# Antibody Fv mutations at the surface of a thioredoxin family protein

The surface this antibody Fv covers on its target, a thioredoxin family protein from Candidatus Methanofastidiosa, is made largely of loops, bordered by helices and a short stretch of strand.

Target sequence: MEFYGAECPTCKEMEKHLLKLKEVEGIEVTQFEVWHNSINQSIMMKYAKSRCMGVPFLFNKKNETFLCGLHDYESVKNWAKGVKE

Starting Fv: VH: QVQLVQSGAEVKKPGSSVKVSCKASGGDLGGHATSWVRQAPGQGLEWMGGIKPKLERRNYAQKFQGRVTITADESTSTAYMELSSLRSEDTAVYYCARHTKPFSSDFYFDVWGQGTMVTVSS VL: QSVLTQPPSVSGAPGQRVTISCTGGNSNIIKYAAVHWYQQLPGAAPKLLIYGNNFKDSGVPDRFSGSQSGTSASLAITGLQADDEADYYCQSVDNNTQTVFFGGGTQLTVL

Modelled complex:
């Protein structure tokens, strides 16, 4: 899952990584816009407590690993594939 | 349009505490994080900490850990910063500042209070 | 040491262009987080100029611009005016510690 803001500059950079992840690895990340969607804000609050103060926020429900803020493509790929970091 | 109005200037003795208030008018604090930033005379801006009420999170700069307490009262739209064990080096203007979005790692401060001068002298 | 490094001062003549750098050093903070810029006029609270590396706040003249590349960000002021004389601060965050950092500030003098 990715939580993002539509006007968030670092979220726009993360989008490039998610597009590359889909094209190269075939992995698609479900995205939730939280700056203009109150339902998605409530979803984000459930997972972001104690982990992250804001978007972009990546969370894996299966293993509870996360990335808080912008990271490079290799970190995003490792997170998506379940590689320990 | 949101405005942040801070409490008035204070003169304190070393070893005492100060509590500065920051009231939002024309809006509220509920959805926005609030930070406290100080500036000693002739010096730069120094972030002290912040509160994100919706995430029930408080973060403090390591330098102030154990001496600063940041709180918010949603019913009065007021944030507070309390600094204990005051020293002469704590003489500064203390600003409250609002973050633009509640859930943003793009932390920028779009609204600033007028500042509160705190003087620590014997 | 400040995590964000700015030159202590810059100067320019009216009508000229100046740039103010902001460098994240070894932490790579600027590489992974947006940089924001503030103007502080004498005796006043800071005022937001640029957010998200290159977005101007409402009412900021077009002659102010921001950019980011690698571990460095820059504020550019073209058509320099006397009332641009102020202190300028860059600001970012460390996403790992969720800590806010300001640069040391740059005093702009208009000659």
């Amino acid at each position: 899952m990715e939580f993002y803001g539509a006007e968030c500059p670092t979220c726009k950079e993360m989008e490039k990584h998610l597009l590359k992840l889909k094209e190269v690895e075939g992995i698609e990340v479900t995205q939730f816009e939280v700056w203009h969607n109150s339902i998605n804000q409530s979803i984000m609050m459930k997972y972001a407590k104690s982990r992250c103060m804001g978007v972009p926020f990546l969370f894996n429900k299966k293993n509870e690993t996360f990335l808080c803020g912008l990271h490079d493509y290799e970190s995003v790929k490792n997170w998506a594939k379940g590689v320990k970091e | 349009q949101v405005q942040l109005v801070q409490s008035g200037a204070e003169v304190k003795k070393p070893g005492s505490s100060v509590k500065v208030s920051c009231k939002a008018s024309g809006g509220d604090l509920g959805g926005h994080a609030t930070s406290w930033v100080r500036q000693a005379p002739g010096q730069g801006l120094e972030w002290m900490g912040g509160i994100k009420p919706k995430l029930e999170r408080r973060n403090y700069a390591q330098k102030f850990q154990g001496r600063v307490t940041i709180t918010a009262d949603e019913s009065t739209s007021t944030a507070y910063m309390e600094l204990s064990s005051l020293r002469s080096e704590d003489t500064a203007v203390y600003y409250c500042a609002r973050h633009t979005k509640p859930f943003s790692s793009d932390f920028y401060f779009d609204v600033w209070g007028q500042g509160t001068m705190v003087t620590v002298s014997s | 040491q400040s995590v964000l490094t700015q030159p202590p001062s810059v100067s320019g003549a009216p009508g000229q262009r100046v740039t103010i750098s902001c460098t994240g050093g070894n932490s790579n903070i600027i590489k992974y987080a947006a940089v924001h810029w503030y103007q502080q006029l004498p005796g006043a609270a800071p005022k937001l100029l640029i957010y998200g590396n290159n977005f101007k706040d409402s009412g900021v003249p077009d002659r102010f611009s921001g950019s980011q590349s690698g571990t460095s960000a820059s504020l550019a002021i073209t058509g320099l005016q006397a009332d641009d004389e102020a202190d300028y601060y860059c600001q970012s965050v460390d996403n790992n510690t969720q800590t806010v950092f300001f640069g040391g500030g740059t005093q702009l003098t208009v000659l």

Structures and binding changes alike come from a model's predictions, not from measurement. Numbering is sequential along each chain. Binder residues are marked VH or VL, and unmarked residues belong to the target.

Initially, CDR-H2 lies against S50 and M53, while CDR-H3 reaches W35, the Q41–M45 helix and the backbone of V55. VL touches P9 and the G69–D72 loop. Each candidate is compared with the parent, the best design up to that point.

## The heavy-chain loops and the S50–V55 segment

With VH L55A+K101T+F103Y, the predicted association seems to deteriorate. In the parent, VH L55 rests on M53, VH K101 on W35, and VH F103 on Q41, M44 and M45. The mutations shorten two side chains and add a hydroxyl beside the methionines. The model finds no reliable pose, so the cause remains unassigned.

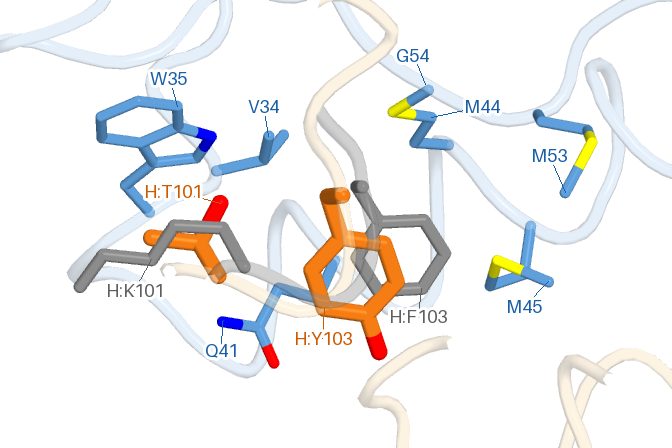
VH F103Y and K101T near W35, Q41, M44 and M45, with old side chains gray, new ones orange and target residues blue. Throughout, dashed lines are the polar contacts of just the one model drawn; the text follows the consensus of the predictions, so the two can differ.

For VH Y108S, the computed verdict is a large gain. Neither residue makes a lasting target contact, so the effect is presumably indirect, perhaps through the seating of CDR-H3. VH L55 now packs against A48 and K49 and forms a backbone hydrogen bond with S50, while VH K52, N59 and S105 each give up an interaction. This candidate becomes the parent.

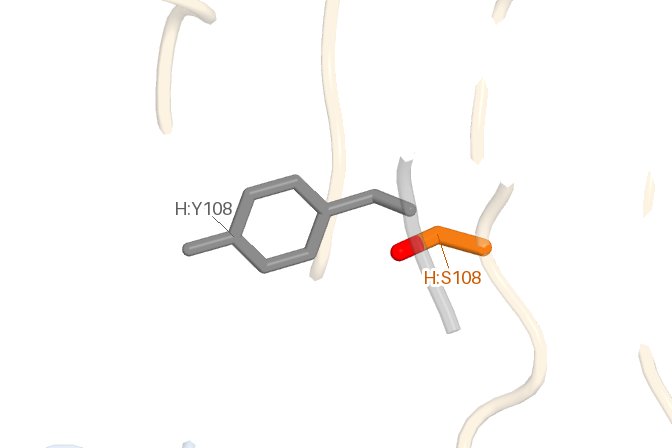
VH Y108S, with no target residue close enough to be drawn.

For predicted binding, VH R57M+F103L is beneficial. In CDR-H2, VH M57 loses the arginine's hydrogen bond to S50 but adds C52 to its packing on S50, R51 and M53. An uncharged, flexible chain plausibly suits this sulfur-rich stretch beside R51. VH L103 leaves M44 and M45 but retains Q41 and its backbone bonds to W35 and V55. Both mutations are carried forward, their separate contributions unknown.

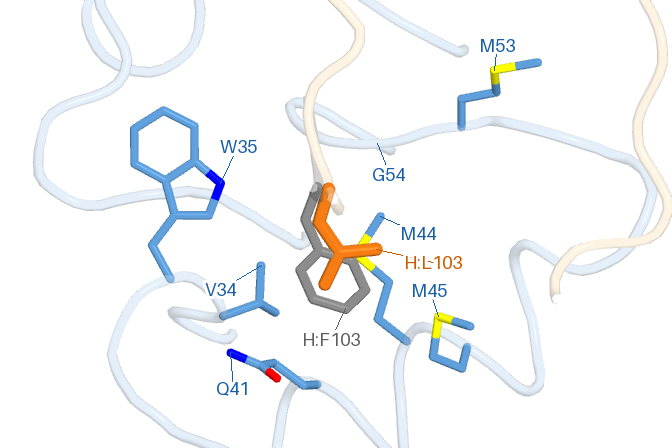
VH F103L beside W35, Q41, M44 and M45.

Predicted affinity goes down for VH S105F+VL N96R. The phenylalanine reaches C68 and G69 and keeps the backbone bond with V55, but loses the serine's bond to G54. VL R96 loses a marginal contact with H71. VH D106 also stops packing on T10, and VL N95 on G69, suggesting that the added bulk displaces neighbours.

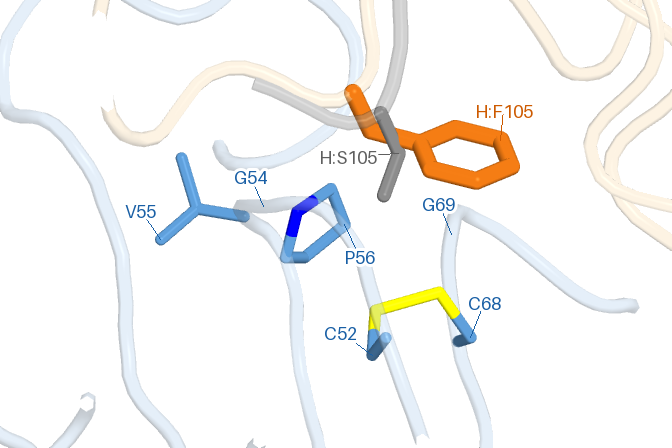
VH S105F near G54, V55, C68 and G69.

With VH K101R, the modelled complex seems just as tightly bound. Both long, positively charged side chains lie against the W35 ring, which apparently accepts either. The parent keeps its lysine.

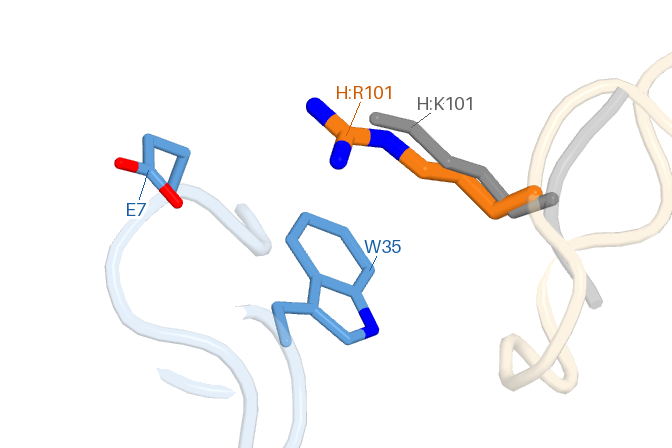
VH K101R beside E7 and W35.

## CDR-H3 and the neighbouring loops

With VH L103S+S105P+VL N95R, the predicted association deteriorates sharply, and no dependable pose emerges. In the parent, VH L103 and S105 both pair with the V55 backbone, and VL N95 contacts G69 and L70. Serine removes hydrophobic bulk and proline lacks an amide hydrogen to donate, so either could weaken the CDR-H3 anchor, although the arginine may also contribute.

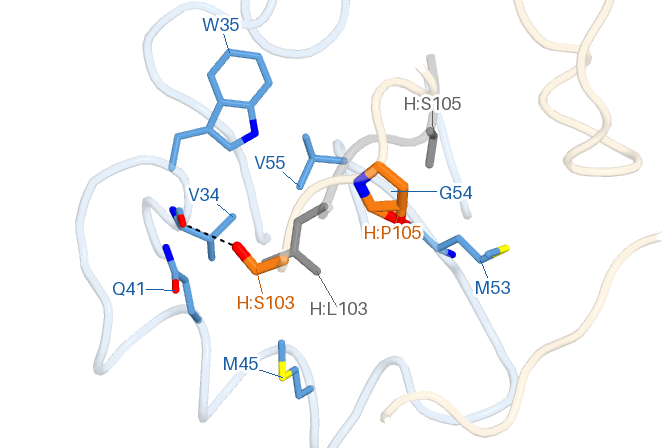
VH L103S and S105P near W35, Q41, G54 and V55.

The predicted result for VH L55I+VL Y32F+F55W is a loss. VH I55 keeps most of the leucine's contacts but misses A48. Without its hydroxyl, VL F32 retains D72 and loses L70 and H71. VL W55, like the phenylalanine, only grazes E7 and P9. Thinner packing at the first two sites may explain the decline.

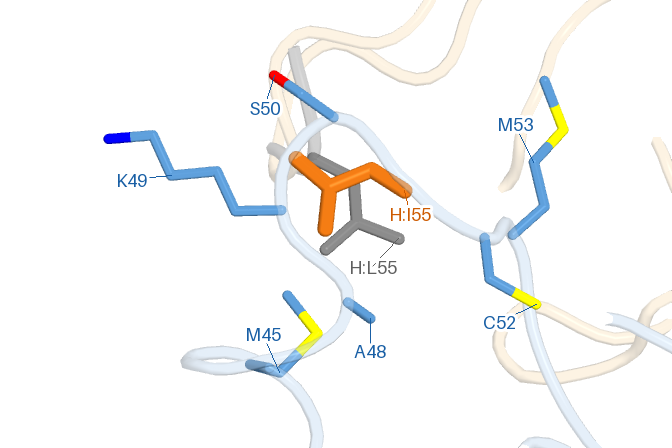
VH L55I among M45, A48, K49, S50 and M53.

VH L103P+VL A33Q+N53D is predicted to be strongly detrimental to binding. Of the original residues, VL A33 only brushes T10 and VL N53 has no stable contact, whereas VH L103 bonds through its backbone to W35 and V55. Proline could disrupt that geometry, but without a credible pose this remains conjecture.

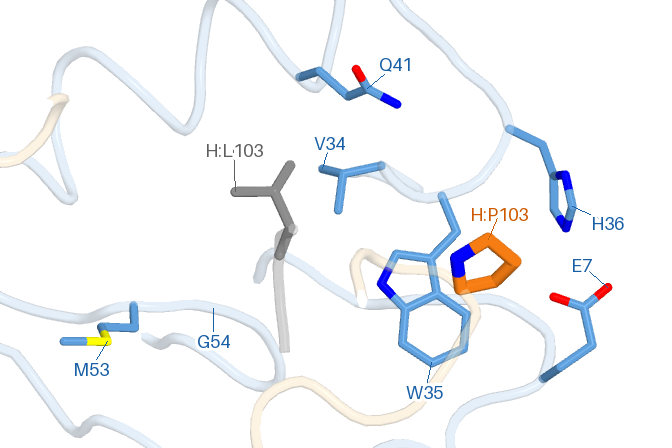
VH L103P, laid onto the parent's pose, near W35, Q41 and G54.

Predicted affinity falls steeply for VH L103M+S105R+VL A34Q. VH M103 preserves its backbone bonds and trades Q41 for M44 and M45. VH R105 spreads across G54, V55, C68 and G69 but forfeits the serine's hydrogen bonds. VL Q34 packs on P9, while VH D106 loses T10. The new packing may be poor compensation for the lost bonds.

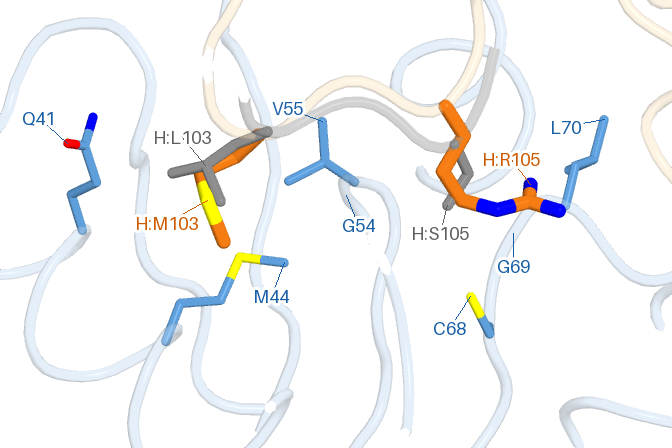
VH L103M and S105R near Q41, M44, V55, C68 and G69.

With VH S104G+D106G+VL G52A, the modelled complex seems far more loosely bound. VH G104 now pairs with the V55 backbone, replacing the bonds from VH L103 and S105. VH G106 loses the aspartate's hold on T10, and VL A52 settles against P9. The glycines may let CDR-H3 slip out of register.

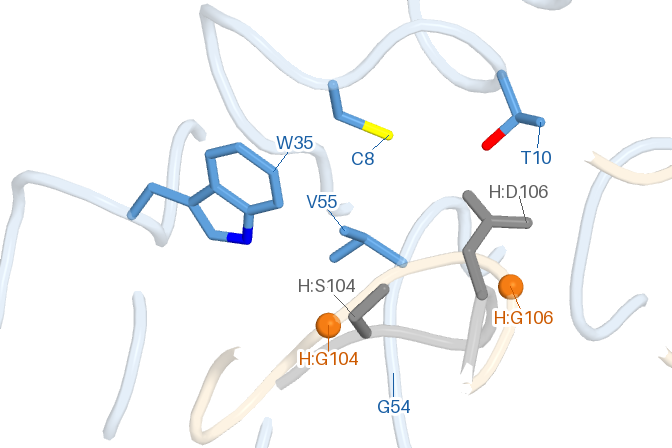
VH S104G and D106G near T10, W35, G54 and V55.

With VH S104H alone, the predicted association weakens greatly. The serine only skims W35 and M53–V55, whereas histidine packs against W35 and V55. Added contact is therefore no guide here, and the ring may be too bulky for the space.

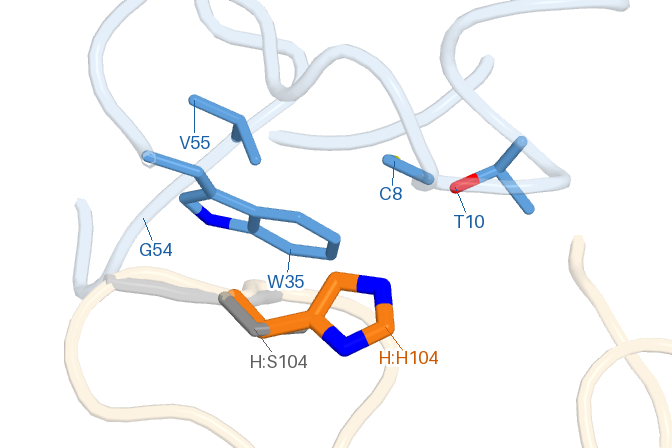
VH S104H near W35, G54 and V55.

## The helix edge and the surroundings of M53

For VH G31L, the computed verdict is neutral. The CDR-H1 glycine has no persistent contact, and leucine only just reaches Q41 and M45, probably burying too little surface to matter. It is not retained.

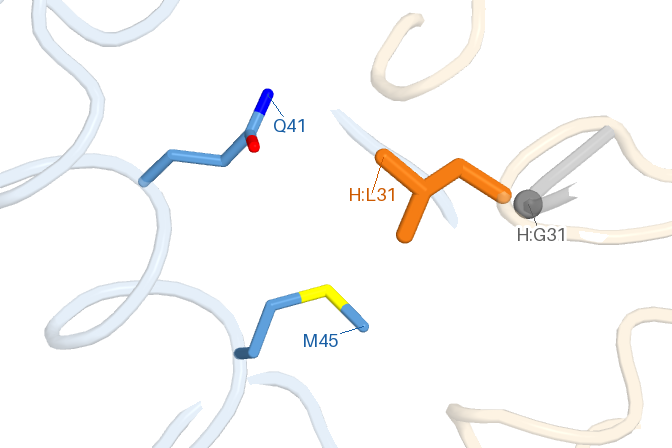
VH G31L near Q41 and M45.

For predicted binding, VH K52L+S104D+S105A is beneficial. VH L52 keeps the contact with M53, offering the methionine an uncharged partner. VH D104 packs on W35 and gains a backbone bond with M53. VH A105 loses the bond to G54 but preserves the one with V55. The VH D106 hydrogen bond to T10 and the VL Y32 contact with L70 disappear, so neither seems essential. All three mutations enter the parent, with no way to divide the credit.

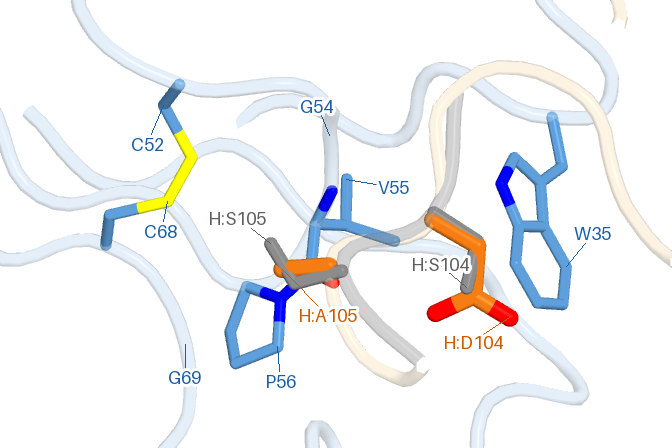
VH S105A and S104D near W35, G54, V55 and C68.

Predicted affinity goes down for VL Q98Y. Both residues pack on C68, but only the CDR-L3 glutamine hydrogen-bonds to the R51 backbone. Its flexible amide probably reaches a partner that the rigid ring cannot.

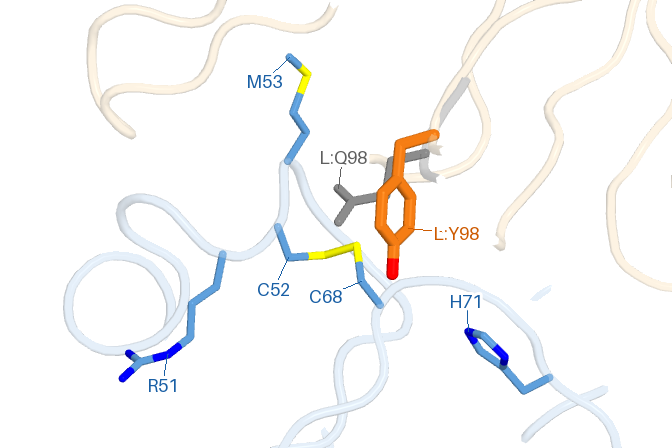
VL Q98Y near R51, C52, M53 and C68.

With VH G50D, the modelled complex seems about as tightly bound. Aspartate turns a glancing contact with M53 into packing, and VH A33 also meets M53, but VH D104 loses its backbone bond there. These changes may cancel, and the glycine stays.

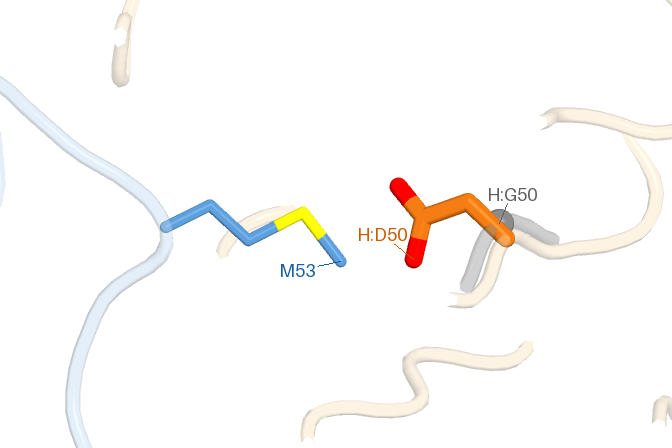
VH G50D beside M53.

## The CDR-H3 tip and W35

With VH P102R+L103V+VL G52Q, the predicted association deteriorates markedly. VH R102 loses the proline's backbone bond to W35. VH V103 packs on Q41, M44, M45 and G54 but no longer pairs with V55, and VL Q52 makes only slight contacts with E7, P9 and W35. Lost backbone anchoring is a plausible cause.

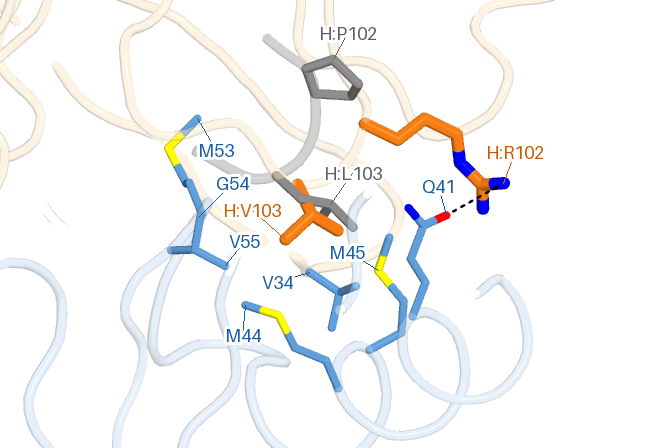
VH L103V and P102R near Q41, M44, M45 and V55.

The predicted result for VH L103I+VL F55L is neutral. Isoleucine exchanges Q41 for M44 while keeping M45 and the backbone bonds to W35 and V55, which may be why it is tolerated. VL L55 touches P9 more lightly than phenylalanine does. The parent is unchanged.

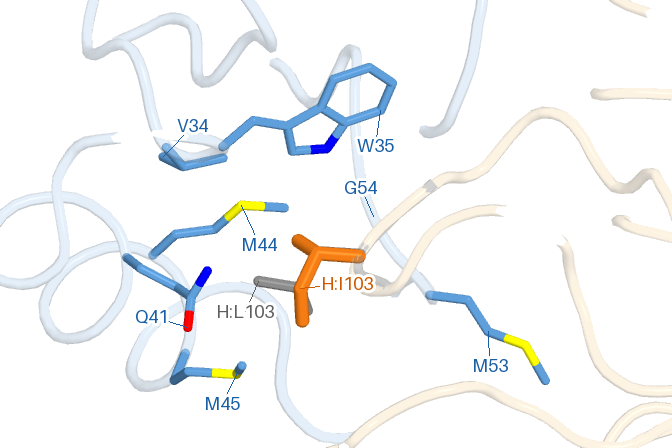
VH L103I near W35, Q41, M44 and M45.

VH D104Y is predicted to be strongly detrimental to binding. Tyrosine packs on C8 and W35 but loses the backbone bond with M53, and VH L103 loses its bond to W35. New contacts elsewhere, including a restored bond between VH D106 and T10, do not compensate. As with histidine, a ring here seems to crowd the loop.

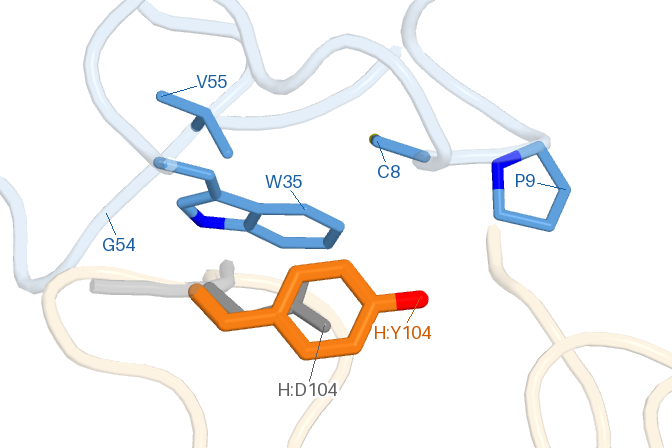
VH D104Y near C8, W35, G54 and V55.

## The resulting interface

The best design carries VH K52L+R57M+F103L+S104D+S105A+Y108S. It is predicted to bind far better than the starting Fv, with a confidently modelled interface.

Final Fv: VH: QVQLVQSGAEVKKPGSSVKVSCKASGGDLGGHATSWVRQAPGQGLEWMGGILPKLEMRNYAQKFQGRVTITADESTSTAYMELSSLRSEDTAVYYCARHTKPLDADFSFDVWGQGTMVTVSS VL: QSVLTQPPSVSGAPGQRVTISCTGGNSNIIKYAAVHWYQQLPGAAPKLLIYGNNFKDSGVPDRFSGSQSGTSASLAITGLQADDEADYYCQSVDNNTQTVFFGGGTQLTVL

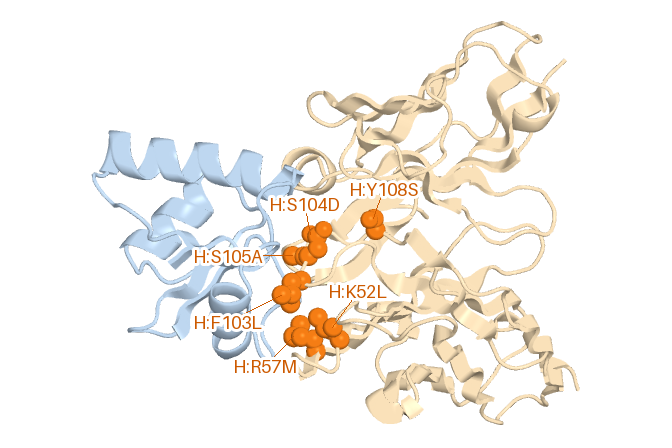
The final complex, with the target pale blue, the binder pale orange and side chains that differ from the start as orange spheres.

The predictions favor a CDR-H3 whose backbone bonds to W35, M53 and V55. They prefer a medium-sized hydrophobic residue, leucine or isoleucine, at VH 103 against the Q41–M45 helix, and compact residues after it: aspartate or serine at VH 104, alanine or serine at VH 105. Lysine or arginine serves at VH 101 against W35. Away from the target, serine at VH 108 is strongly preferred to tyrosine.

Around M53, the favored design places hydrophobic side chains, VH L52, L55, M57 and F107, with VH E56 forming a salt bridge to K49. On the light chain, the predictions favor the VL Q98 amide against the R51 backbone, while VL Y32 and N95 cover the G69–D72 loop.

The clearest thing to avoid is a ring at VH 104. Bulky residues at VH 105, new prolines or glycines in the CDR-H3 tip, and replacement of VH P102 also accompany predicted losses, though only in combination with other mutations. Overall, the predictions favor intact backbone pairing over extra side-chain contact.